# A two-helix minibinder against a PTS sugar transporter subunit IIB

The binder covers a methionine-rich patch of short helical stretches and loops on subunit IIB of a PTS sugar transporter from Aerococcus christensenii. The structures here are models, so every effect on binding is a prediction rather than a measurement.

Target: MIHIILACAAGMSTSMLVTQMQKAAKTQEEEVSIRAISTSEIDHVVATEKVDLILLGPQVKYQEKTIKERVQSQGVPVAVIAMSDYGRMDGKAVLKAALQMIKG

Starting binder, 93 residues: DEDDDEKEKRRRRREDRREFKEYMKAFAKDGKFLIKLIRKLIRKLKKARRGGGDDDEEEEEIEELEEQIKIQILLMKIQAKFLIKMAKEIANQ

All substitutions are in the binder. Each design is made from and compared with the reference, the best design so far.

## Both helices and the surface around target M83

What does E22M+I71D+F82N do to the starting binder?

Prediction: Computed binding goes up. On helix 2, D71 gives up the isoleucine's contacts with target P58 and Q59, keeps M83 and forms a salt bridge with K61. N82 lies against target R88, and on helix 1, M22 offers target M16 a nonpolar partner in place of glutamate. Any of these could help. All three carry forward in the new reference.

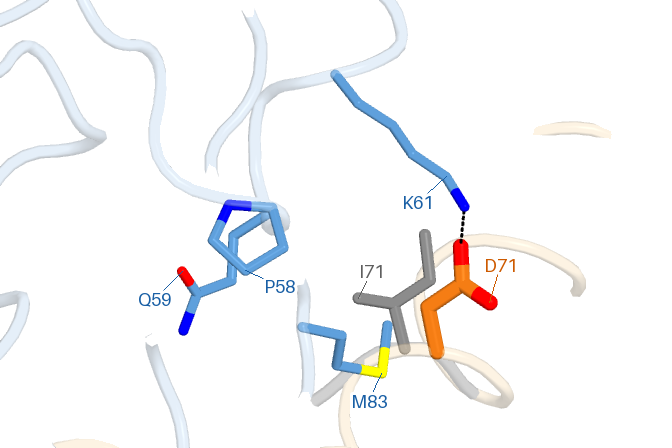
I71D beside target P58, Q59, K61 and M83, with the old side chain gray, the new one orange and target residues blue. In every panel, a dashed line is a polar contact in that particular model; only those that persist from model to model count as bonds in the text.

How does Q68F+I78L fare?

Prediction: It is strongly disfavored by the calculation. In the reference, Q68 rests on target Y62, and I78 on target M83, S84 and G87. The model cannot place the new binder reliably, so there are no new contacts to explain the result.

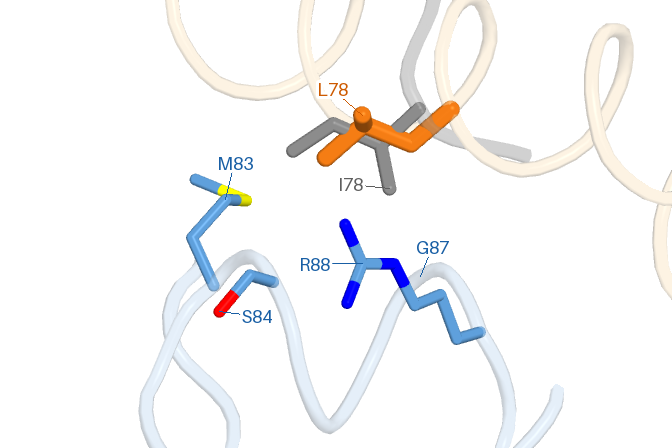
I78L with target M83, S84, G87 and R88.

What happens with M22Q+K29R+L75R?

Prediction: Computed binding goes down sharply. Q22 still meets target M16, and R29 gains a hydrogen bond to target S13. R75 keeps target M83 and Y86 but loses Q59. Placing a charge where leucine covered largely nonpolar surface is a plausible cost.

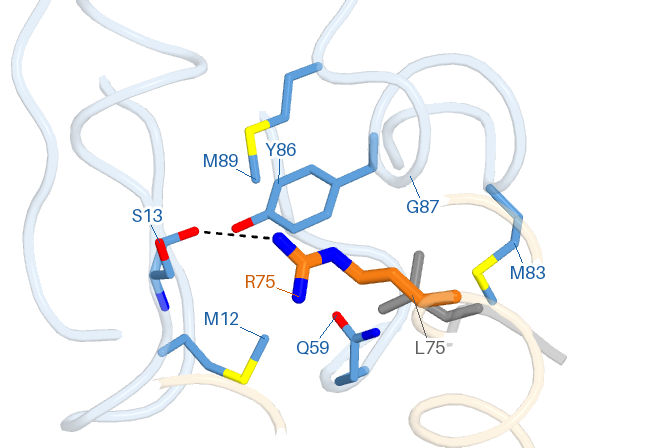
L75R among target M12, Q59, M83, Y86 and G87.

## Target Q59 and the loops near it

What is the effect of E19F+F33Y+Q79D?

Prediction: The binder is much less likely to bind, by the model, and has no dependable placement. E19F removes the charge that paired with target K23. F33Y adds a hydroxyl near target A9, M12 and Q59, and Q79D puts a charge by target G87. Their effects cannot be separated.

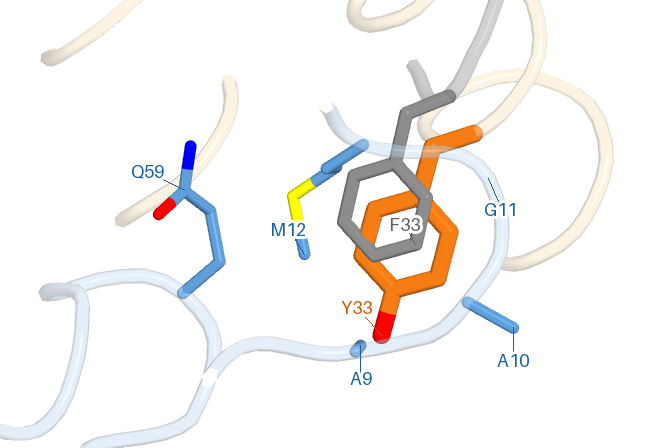
F33Y near target A9, M12 and Q59.

How does D71E+Q72I+N82D compare?

Prediction: This is expected to be a weaker binder. E71 keeps its charge yet touches target Q59 instead of pairing with K61. I72 contacts target M12 and Q59 but cannot make glutamine's hydrogen bond to Q59. D82 gains a salt bridge with target R88, apparently too little to compensate.

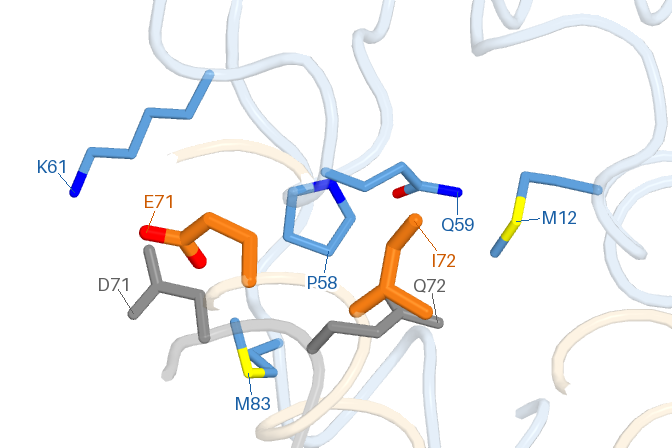
D71E+Q72I with target M12, Q59, K61 and M83.

## Helix 2 against target M83 to G87

What follows from D71V+L74F+I78L?

Prediction: The combination is predicted to be highly deleterious. V71 exchanges the salt bridge with target K61 for contact with P58 and Q59, while F74 stays on target M83. L78 only grazes target M83, S84 and G87, suggesting that isoleucine's branch near the backbone fits this spot better.

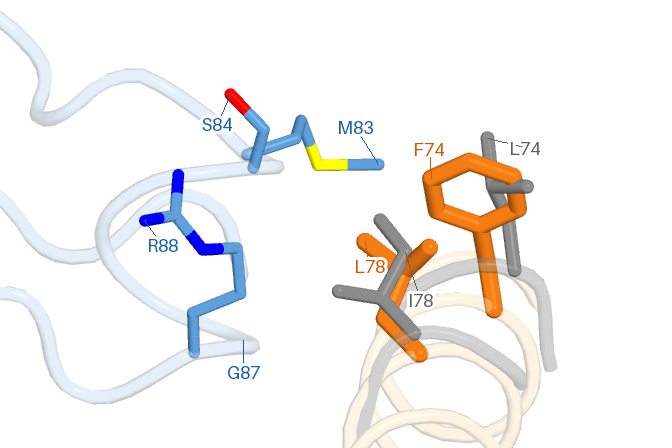
I78L+L74F beside target M83, S84 and G87.

What about E19Q+I78A?

Prediction: A large drop in computed binding follows. Neutral Q19 loses the salt bridge with target K23, and A78 hardly reaches target M83 and S84. Binder L75 also leaves target M83, and D71 loses target K61. Alanine may be too small to hold this stretch in place.

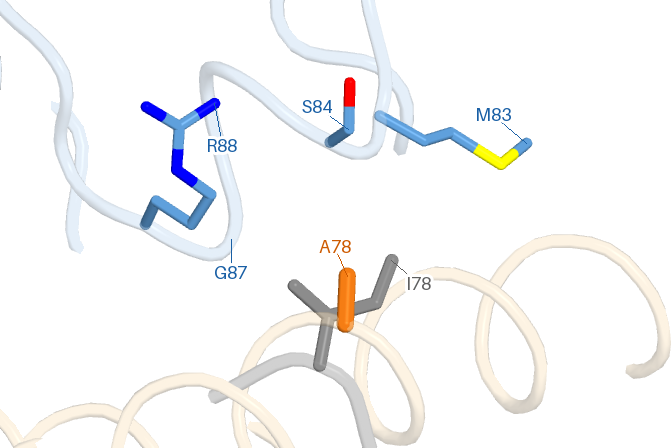
I78A with target M83, S84 and G87.

## The middle of the interface, by target M12 and Y86

What does D30E+L74E do?

Prediction: The pair is favored by the calculation. D30 only brushed target M12 and Q59, whereas E30, one carbon longer, rests on M12 and hydrogen-bonds to target Q59 and Y86. E74 keeps leucine's contact with target M83. The added reach is a likely explanation, though it is not tested alone. Both substitutions join the reference.

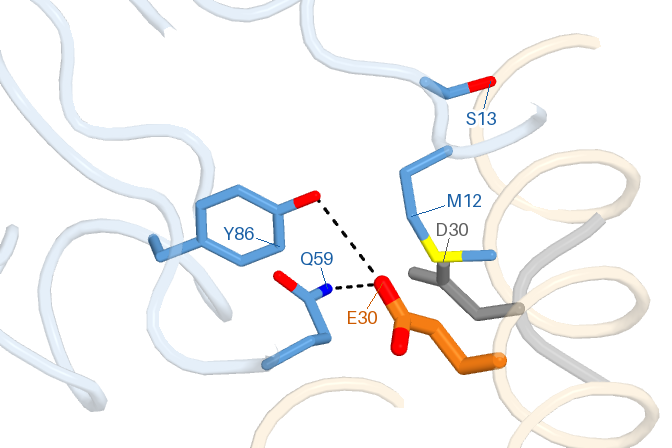
D30E among target M12, S13, Q59 and Y86.

How does the binder respond to E30L+L75P?

Prediction: It is expected to be a far weaker binder, and the model finds no convincing complex. Leucine cannot make E30's hydrogen bonds to target Q59 and Y86. Proline may distort helix 2 just where L75 covered target Q59, M83 and Y86.

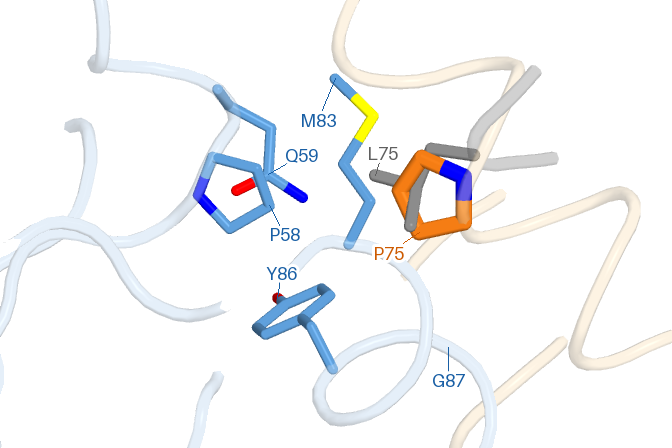
L75P near target Q59, M83 and Y86.

What is the outcome of Y23W+F33M+L75Y?

Prediction: The calculation strongly disfavors it and leaves the binder's position uncertain. In the reference, Y23 lies on target M16 and M89, F33 on target Q59, and L75 on target Q59, M83 and Y86. Larger aromatics at 23 and 75 could crowd these sites, but that is conjecture.

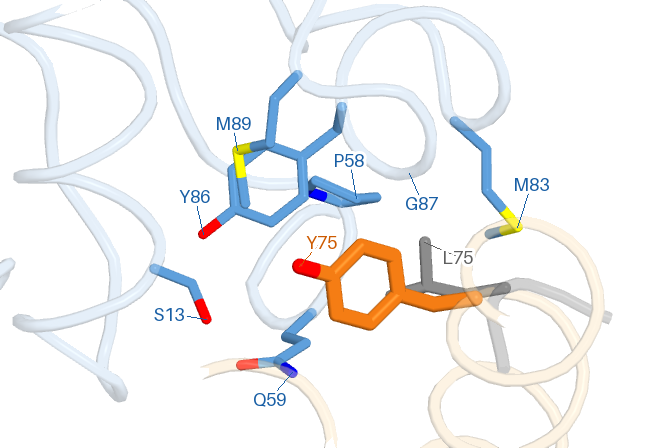
L75Y with target Q59, M83, Y86 and G87.

## Helix 1 from target M16 to Q59

Where does M22I+Y23F+E30R lead?

Prediction: Computed binding goes down steeply, with no trustworthy arrangement to inspect. The first two substitutions put nonpolar side chains at positions facing target M16. E30R replaces the group that accepted hydrogen bonds from target Q59 and Y86 with a longer, positive donor, which may be the more disruptive change.

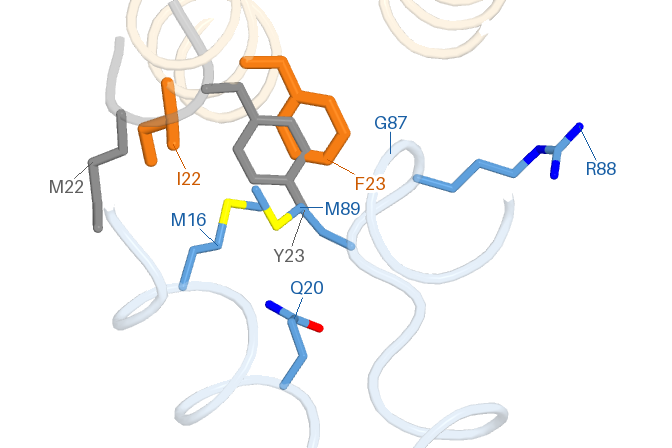
M22I+Y23F beside target M16, Q20, R88 and M89.

What comes of E30L+Q72G+E74D?

Prediction: By the model, this design is far less likely to bind. L30 keeps target M12 but loses the hydrogen bonds to Q59 and Y86. G72 gives up a slight contact with target Q59 and may loosen the helix, while D74 remains on target M83. The lost polar bonds are a reasonable suspect.

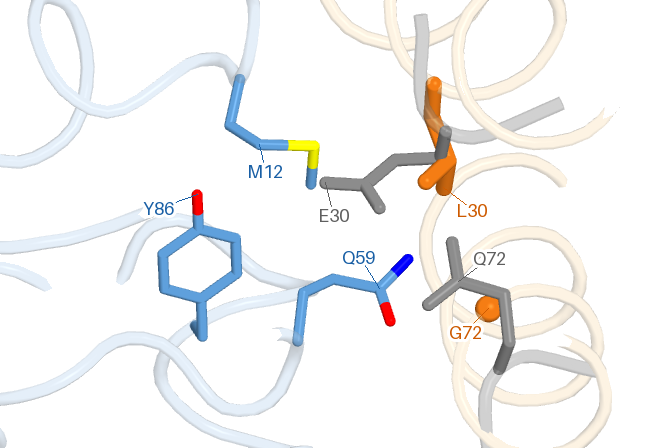
E30L+Q72G with target M12, Q59 and Y86.

What does Y23M+K29L+E64S change?

Prediction: The set is predicted to be beneficial. M23 leaves target M16 and lies on R88 and M89, L29 settles against target S13, and position 64 has no lasting target contact either way. Binder M22 gains target Q20 and M89, and binder K25 reaches target M16. Better packing may outweigh lost hydrogen bonds, including that from binder E30 to target Y86. This becomes the reference.

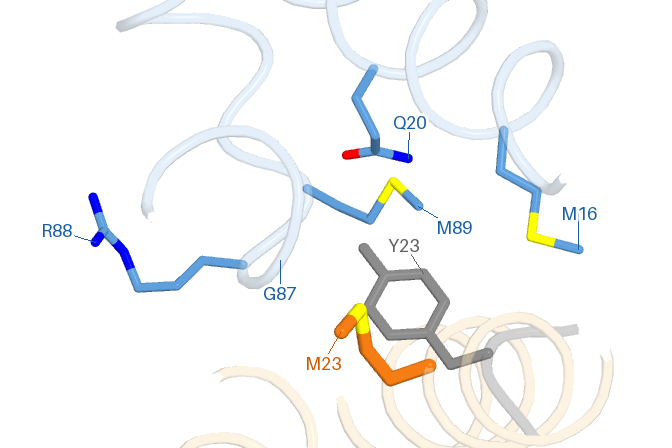
Y23M among target M16, R88 and M89.

How does K9R+K25Q+A26I perform?

Prediction: It is predicted to be roughly neutral, and the reference stays. Position 9 remains off the target. I26 meets target M16 and M89 more fully than alanine did, but Q25 loses target M16, and binder M22 loses target Q20 and M89. The gains and losses may cancel.

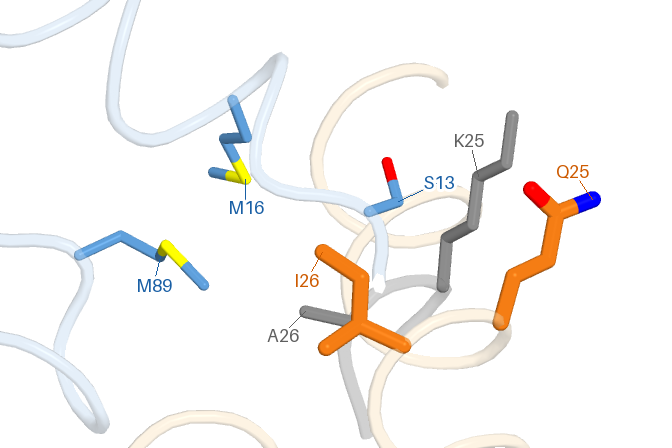
A26I+K25Q beside target S13, M16 and M89.

## Target Q59, M83 and their neighbors

What is the result of F33R+E57A+Q79E?

Prediction: Computed binding goes down. R33 hydrogen-bonds to the backbone of target Q59 but loses phenylalanine's contact with target M12. E79 stays on target G87, and position 57 has no stable target contact. The new bond may not repay the loss of aromatic packing.

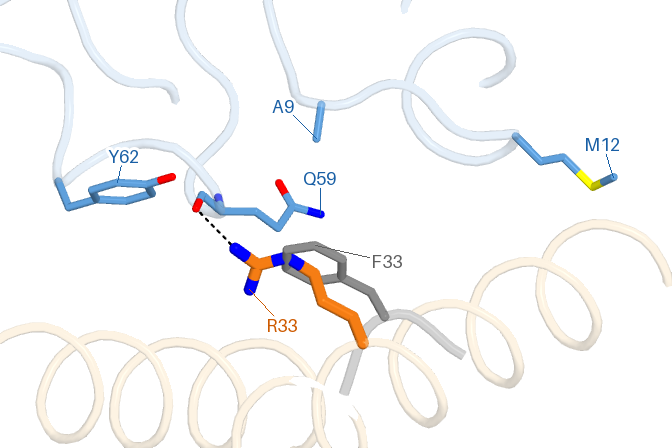
F33R near target A9, M12, Q59 and Y62.

What does A26V+L29R+L75N do?

Prediction: The calculation disfavors it. V26 fits against target S13, M16 and M89, while R29 only skims target G11 and S13, and binder M22 loses target Q20 and M89. N75 still meets target M83 and Y86, but its polar amide probably suits them less than leucine does.

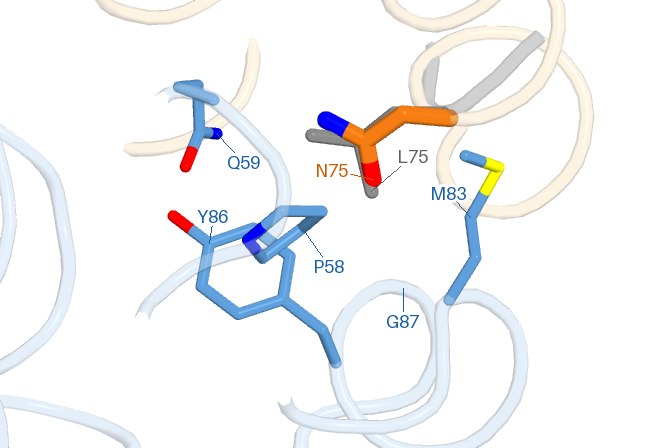
L75N with target Q59, M83, Y86 and G87.

## What this target wants

The best design overall is the reference reached with Y23M+K29L+E64S, which also carries E22M+I71D+F82N and D30E+L74E. It is expected to be a much stronger binder than the start, and its interface is modeled with confidence.

Final binder: DEDDDEKEKRRRRREDRREFKMMMKAFALEGKFLIKLIRKLIRKLKKARRGGGDDDEEEEEIESLEEQIKDQIELMKIQAKNLIKMAKEIANQ

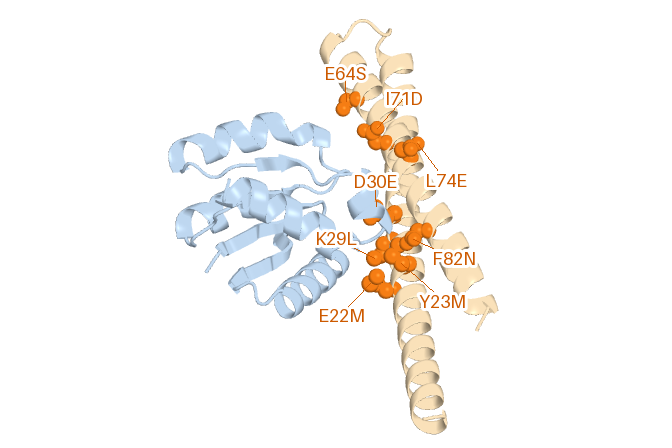
The final complex, with the target pale blue, the binder pale orange and side chains that differ from the start as orange spheres.

Because substitutions come in groups, preferences at single positions are inferences. On helix 1, the predictions favor flexible methionines at 22 and 23, together covering target M16, Q20, R88 and M89. They also favor L29 against target S13 and F33 against target M12 and Q59. Position 30 appears to need a polar acceptor with glutamate's reach, and in the final model it hydrogen-bonds to target S13 and Q59.

On helix 2, they favor leucine at 75 over target M83 and Y86, and isoleucine at 78 over target M83, S84 and G87. Every design replacing either has lower computed binding. Acidic D71 and E74 are accommodated beside target M83, though D71's salt bridge is absent from the final model. Glutamines at 68 and 79 rest on target Y62 and G87.

The predictions argue against charge, polarity, extra bulk or proline at 75, leucine or alanine at 78, leucine or arginine at 30, and replacing F33. They favor preserving this fit over trading it for an extra hydrogen bond or salt bridge.